# Tuning an antibody against leucine-responsive regulatory protein

The surface this antibody Fv covers on bacterial leucine-responsive regulatory protein has a central loop bearing a proline, with an aspartate close by. A hydrophobic patch lies on one side and a charged helix on the other. All structures and changes in binding described here are predictions, not measurements.

Target sequence: MIRGYRAHLDPGCLGFNFSALVFVTMREGDRQAVEAFENAMLDIPQVIQAQRLFGDPDYLLHVIARDLPAFQRLYDERLSALPGVQRLTSTLVMKSVVQDRPFLPL

Starting antibody: VH: QVQLVQSGAEVKKPGASVKVSCKAFGYDSNSLGMHWVRQAPGQGLEWVGWIRLFTGNTKYAQKFQGRVTMTRDTSISTAYMELSRLRSDDTAVYYCARQEIEDYHWSLGVWGQGTMVTVSS VL: DIQMTQSPSSVSASVGDRVTIACRASQDIRKYLNWYQQRPGKAPQLLIYAADNLESGVPSRFSGSGSGTDFTLTINSLQPEDFATYYCQQNLRSPYTFGGGTKLEIK

Backbone model:
Amino acid sequence: MIRGYRAHLDPGCLGFNFSALVFVTMREGDRQAVEAFENAMLDIPQVIQAQRLFGDPDYLLHVIARDLPAFQRLYDERLSALPGVQRLTSTLVMKSVVQDRPFLPL
Amino acid sequence: QVQLVQSGAEVKKPGASVKVSCKAFGYDSNSLGMHWVRQAPGQGLEWVGWIRLFTGNTKYAQKFQGRVTMTRDTSISTAYMELSRLRSDDTAVYYCARQEIEDYHWSLGVWGQGTMVTVSS
Amino acid sequence: DIQMTQSPSSVSASVGDRVTIACRASQDIRKYLNWYQQRPGKAPQLLIYAADNLESGVPSRFSGSGSGTDFTLTINSLQPEDFATYYCQQNLRSPYTFGGGTKLEIK
């Protein structure tokens, strides 16, 4: 059974040639803190994927930007302002080895 | 230079729906988000909501939840705002406004010309 | 939601005057505040972003200041073309609310 298809927007084709993974550790884990963070994070269009994780860190964000200086400005202006965050750790994506591999019915 | 051109004025009866279009023109026609802002006659600006390019996610001001739908057709560089169950107090000029790509304070640097929507019986 | 309060609601001034418009946020918005100018019958135009940065092409007689909750737009040496309504907007968190506007009338 095919569960669905989605169009893949290639950030590079739109001039977004920089990609980072941002790991988020929350100060508090209660429902109010989680809701405030997720609502604010959804306002950041450069976050193209976000996952809540078990344990530490609490979230993984996939963030795009045009280049490193643009990512720095996004970090300083928006990521650092996210509510309830204890720590942000950024790791650059060197290479995408496998991306959005579909499951196909037999 | 990016320009936003909106669909023409509309006259509607209470209870009807309206769909306003906003087409982007220019070499740099891509946008991280399209905002919609309205202005009732003689009144101030009111943020209606926005749609994001990469996710297609929307956010609406609470007073429009359940009545507004924002969509985008990237193949023709056009954003849409549909407002249903119209009331006389929905009479306003509706603007689309583009978020600046380089501005992480999310200023609205490019505005459409506005679409007058009149709701009268 | 973050409420934005502008004052005064209107002001009359002469060409050459200095005009100051205030905007107050209901909570700390750091410097996430924009100013817009709207001439009669026209769409708004961005004037100042991030509280104090002039948009390209905006005359230097315009300036913005403030952070946190209290912000000011200043027009030095008012010109006839400055006859418009001015709006502040917070852009920290959606809904991205506007102030009520200040109508500037030139006598």

Numbering is sequential along each chain. Antibody residues are labelled heavy or light, and all others belong to the target. Each trial is compared with the parent sequence, the best design so far, and its mutations are carried forward only if predicted binding improves.

## The charged helix and hydrophobic patch

Trial 1 changes heavy Tyr104, heavy Trp106 and light Tyr32 each to Phe, and predicted binding is unchanged. Heavy Phe104 trades Glu77 for Gln46, Ala70 and Leu74, heavy Phe106 loses Ile44, and light Phe32 gives up a hydrogen bond to the Glu77 backbone. All three still contact Arg78, suggesting that plain aromatic rings suffice.

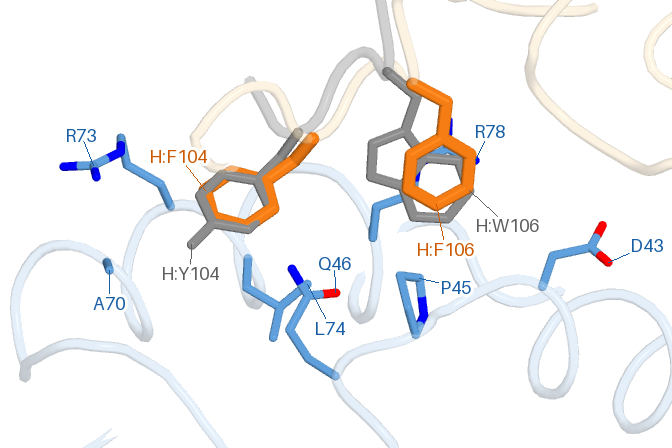
Heavy Tyr104 and Trp106 to Phe, with old side chains gray, new ones orange, and target residues including Pro45, Leu74 and Arg78 blue. Each close-up shows one of several predicted models, with close polar atoms joined by dashes; the text goes by what most predictions agree on, which may be fewer bonds.

Trial 2 combines heavy Asn30 to Pro, heavy Tyr104 to Phe and light Asn91 to Ser, leaving predicted binding about the same. Heavy Pro30 only grazes Leu14. Heavy Phe104 and light Ser91 keep their hydrogen bonds to Arg78, probably because these come from the antibody backbone.

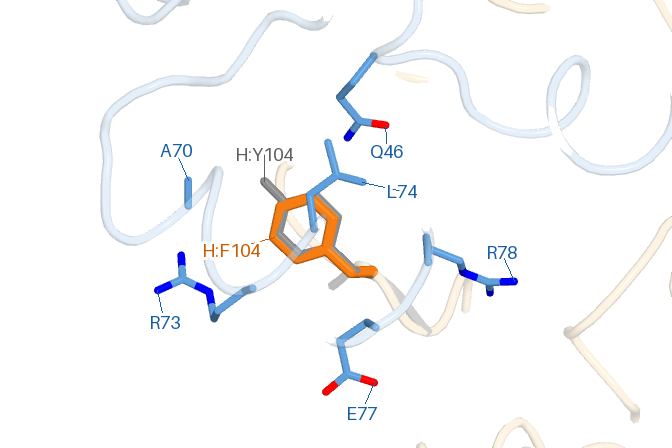
Heavy Tyr104 to Phe beside target Arg73, Leu74, Glu77 and Arg78.

Trial 3 changes heavy Phe54 to His, light Tyr32 to Arg and light Asn91 to Arg. Predicted binding is greatly reduced. The complex cannot be modelled reliably, so only the old contacts offer clues. Histidine may be too polar for the patch of Leu9, Leu14, Phe16, Ile48 and Ile64, and both new arginines could repel Arg78.

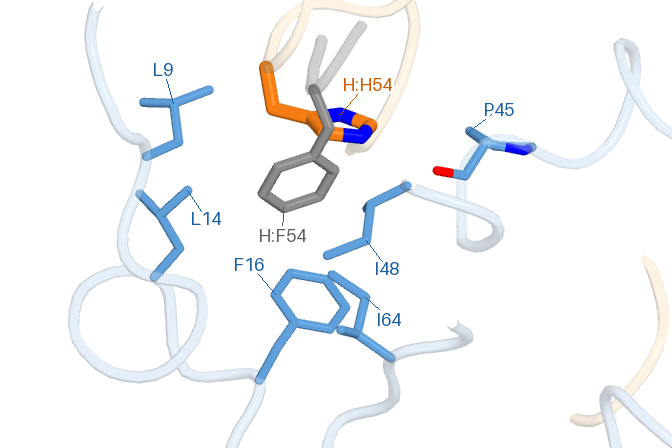
Heavy Phe54 to His, laid onto the parent's pose, among target Leu9, Leu14, Phe16, Ile48 and Ile64.

Trial 4, heavy Thr55 to Met with light Tyr32 to Phe, is predicted to strengthen binding. Methionine rests against Ile48, which threonine only brushes, while light Phe32 loses its hydrogen bond but stays against Glu77 and Arg78. Extra hydrophobic packing may help, though neither mutation is tested alone here. Both enter the parent sequence.

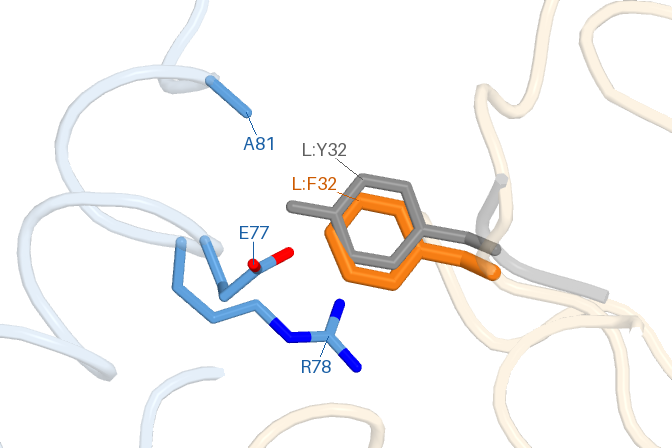
Light Tyr32 to Phe beside target Glu77, Arg78 and Ala81.

## Around the central proline

In trial 5, heavy Arg52 to His leaves predicted binding unchanged. Both side chains lie against Pro45, and a hydrogen bond moves from the backbone of Asp43 to that of Pro45. A long, positive side chain appears dispensable here.

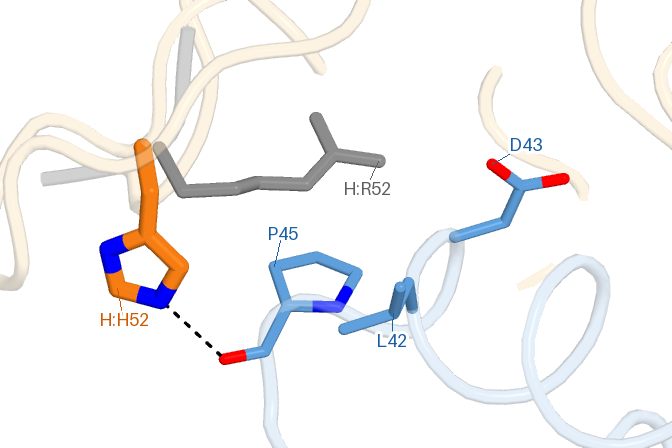
Heavy Arg52 to His near target Leu42, Asp43 and Pro45.

Trial 6 changes heavy Tyr104 to Met and heavy Trp106 to Asn, and predicted binding is reduced. Methionine sits against Arg73, Leu74 and Arg78, but asparagine scarcely reaches the surface that tryptophan covers across Asp43, Ile44, Pro45 and Arg78. Losing that broad packing is the likelier cause.

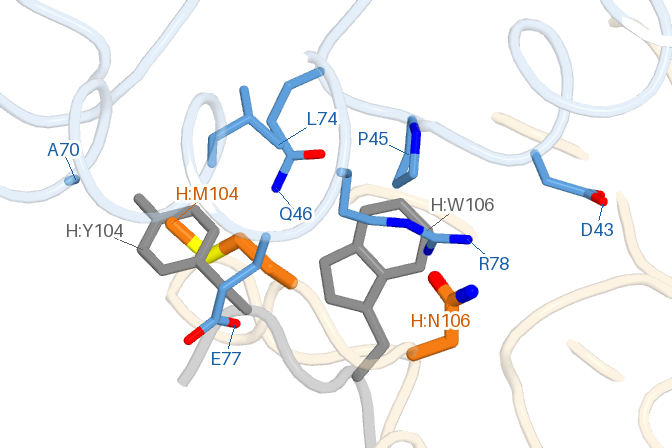
Heavy Tyr104 to Met and Trp106 to Asn, with target Asp43, Pro45, Leu74 and Arg78.

In trial 7, heavy Gln99 to Phe, light Phe32 to Trp and light Arg93 to Phe are together predicted to weaken binding. Heavy Phe99 gains packing against Pro45, and light Trp32 keeps the same partners. Light Phe93 reaches Pro83 but loses a hydrogen bond to the Ala81 backbone. Heavy Glu102 also loses its salt bridge to Arg66, so the added bulk may disturb the wider fit.

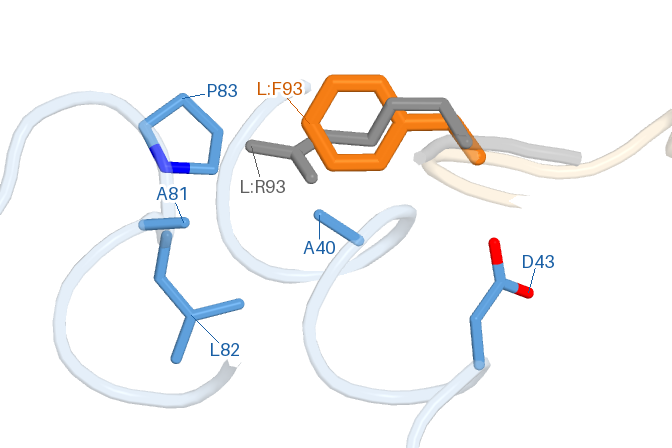
Light Arg93 to Phe near target Ala40, Ala81 and Pro83.

Trial 8 changes heavy Asn30 to Gln, heavy Arg52 to Val and heavy Trp106 to Ile, and predicted binding holds steady. The antibody shifts, with glutamine still hydrogen bonding to Arg66, valine meeting Pro45 and isoleucine retaining only Arg78. Alongside trials 1 and 6, this suggests that heavy position 106 can shrink if it stays hydrophobic.

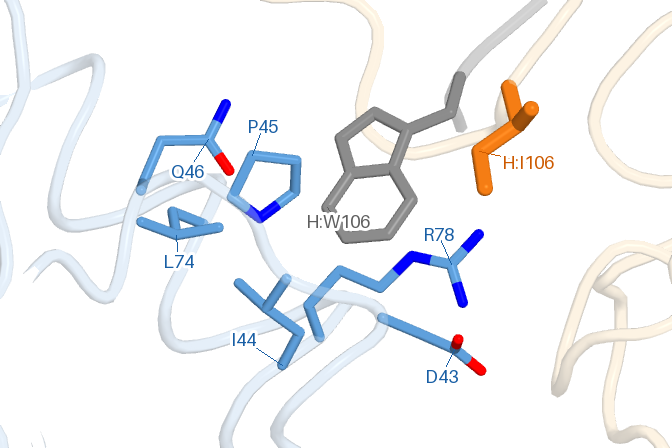
Heavy Trp106 to Ile beside target Ile44, Pro45 and Arg78.

## The rim and the aspartate

Trial 9, heavy Gly56 to Thr, leaves predicted binding unchanged. Glycine has no stable partner, whereas threonine touches Arg6 and hydrogen bonds to it. A polar contact at the rim may do little more than replace one with water.

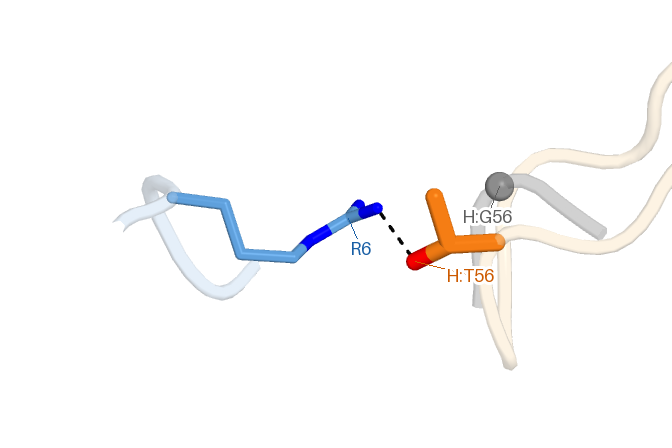
Heavy Gly56 to Thr beside target Arg6.

With light Tyr96 to Glu in trial 10, predicted binding is improved. Tyrosine lies against Asp43, while glutamate makes no lasting target contact, so the local contacts do not explain the gain. New packing of heavy Leu32 against Ile64 and heavy Gln99 against Pro45 suggests an indirect effect. The mutation joins the parent sequence.

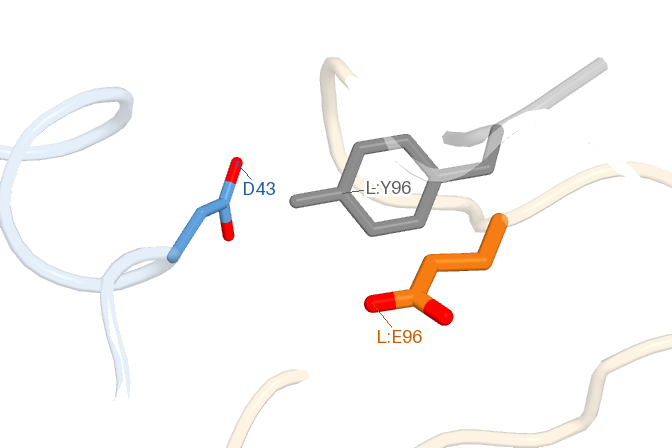
Light Tyr96 to Glu near target Asp43.

## The central loop and its flanks

Trial 11 changes heavy Asn30 and heavy Arg52 both to Trp, and is predicted to weaken binding. Both rings reach Phe16, but heavy position 30 loses hydrogen bonds to Leu14 and Arg66. The antibody shifts, and heavy Leu32 comes away from Phe16, Pro45 and Gln46. The large rings may displace more useful packing than they add.

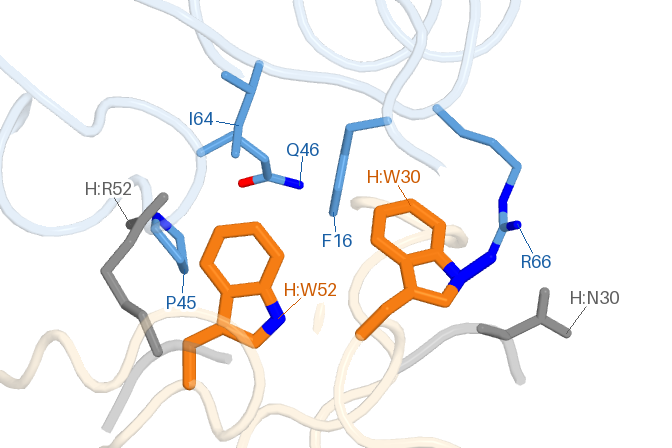
Heavy Asn30 and Arg52 to Trp, with the parent laid onto the new pose, near target Phe16, Pro45 and Arg66.

Trial 12 combines heavy Ser29 to Tyr, heavy Arg52 to His and light Leu92 to Gln. Predicted binding is unchanged. Tyrosine keeps the Leu14 contact, and glutamine, like leucine, only skims Arg78. Histidine adds a hydrogen bond to the Pro45 backbone, perhaps offset by packing lost elsewhere.

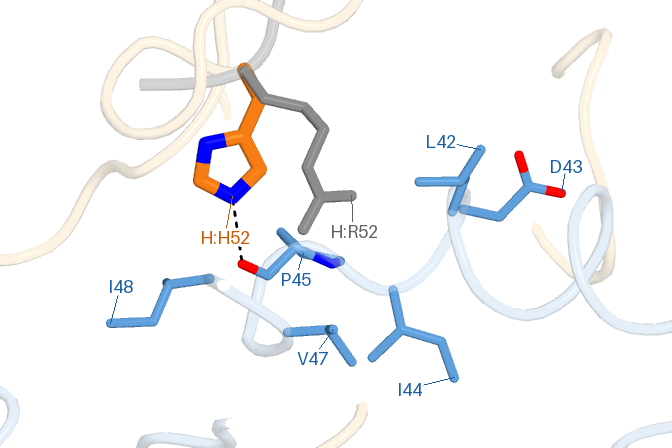
Heavy Arg52 to His beside target Asp43, Pro45 and Ile48.

When trial 13 changes light Asn91 and light Leu92 both to Asp, predicted binding is sharply reduced. No trustworthy model of the complex emerges. Nearby Arg78 might seem to invite acids, but the parent sequence holds it through the backbone of light Asn91. Two more carboxylates near light Glu96 and target Asp43 may be repelled or costly to bury.

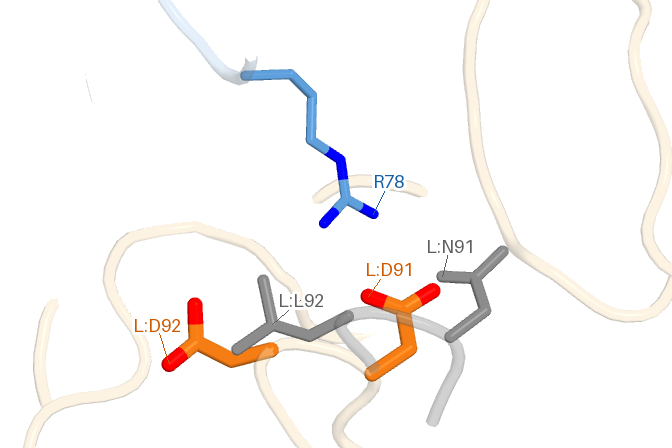
Light Asn91 and Leu92 to Asp, with target Arg78.

Trial 14 returns heavy Met55 to Thr, and predicted binding is reduced. Packing against Ile48 and Gln49 dwindles to a faint touch on Ile48, suggesting that methionine's reach matters in this parent sequence.

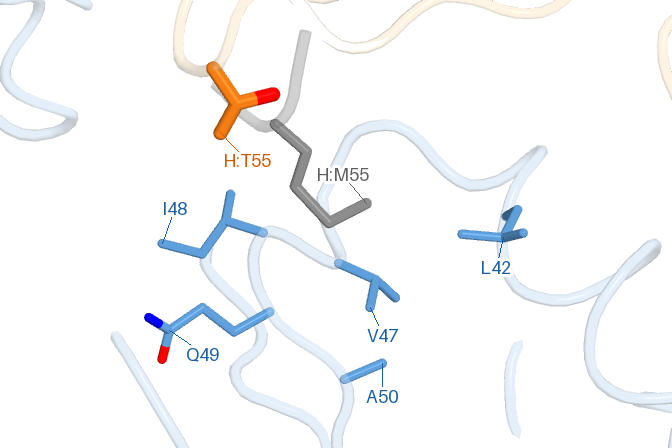
Heavy Met55 to Thr near target Val47, Ile48 and Gln49.

Trial 15 combines heavy Arg52 to His, heavy Met55 to Thr and heavy Gln99 to Leu, and predicted binding is improved. Histidine hydrogen bonds to the Pro45 backbone, leucine offers the proline ring a nonpolar partner, and threonine now sits against Ile48. Leucine is never tested alone, and the three may work together to seat the loops differently. All are kept.

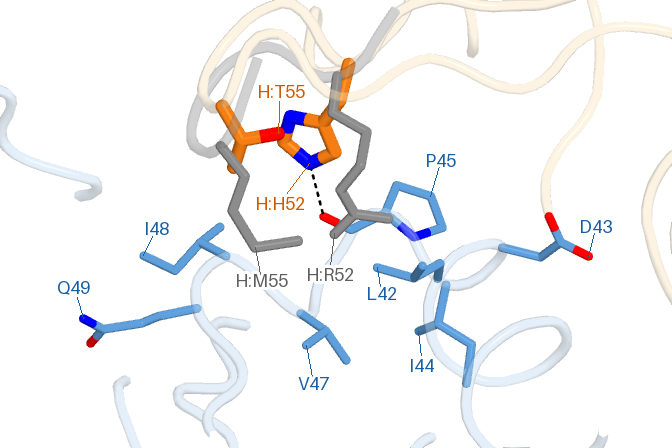
Heavy Arg52 to His and Met55 to Thr near target Asp43, Pro45, Ile48 and Gln49.

## What the target wants

Trial 15 gives the best design overall, with predicted binding greatly improved over the start. It differs from the start at heavy His52, heavy Leu99, light Phe32 and light Glu96.

Final antibody: VH: QVQLVQSGAEVKKPGASVKVSCKAFGYDSNSLGMHWVRQAPGQGLEWVGWIHLFTGNTKYAQKFQGRVTMTRDTSISTAYMELSRLRSDDTAVYYCARLEIEDYHWSLGVWGQGTMVTVSS VL: DIQMTQSPSSVSASVGDRVTIACRASQDIRKFLNWYQQRPGKAPQLLIYAADNLESGVPSRFSGSGSGTDFTLTINSLQPEDFATYYCQQNLRSPETFGGGTKLEIK

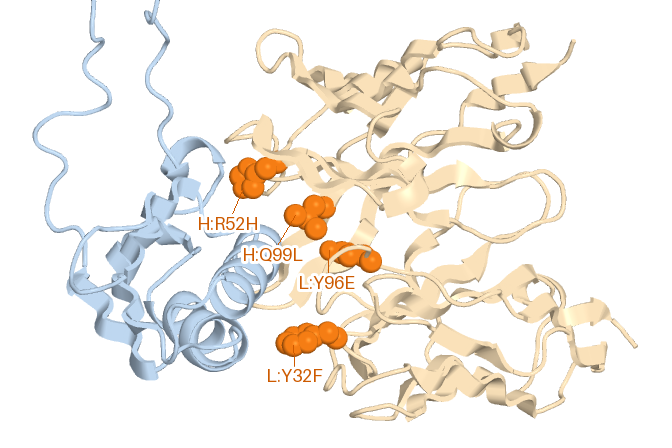
The final complex, with the target pale blue, the antibody pale orange and side chains that differ from the start as orange spheres.

The predictions favor nonpolar packing around Pro45, supplied by heavy Leu32, Trp50, Leu99, Ile101 and Trp106, with heavy His52 bonding to the proline's backbone. Heavy Phe54 covers the hydrophobic patch, while the choice of Met or Thr at heavy position 55 appears to depend on its neighbors.

Along the charged helix, they favor Tyr or Phe at heavy position 104 and light position 32, with antibody backbone hydrogen bonds to Arg78. Asp43 takes polar partners in heavy Lys59 and light Ser94, and Glu is preferred to Tyr at light position 96 despite lacking a steady contact.

The predictions disfavor a small polar residue at heavy position 106, several added bulky rings, paired acids at light positions 91 and 92, and arginines facing Arg78 alongside a more polar heavy position 54. Each of these warnings comes from combined mutations, so none can be pinned on one residue.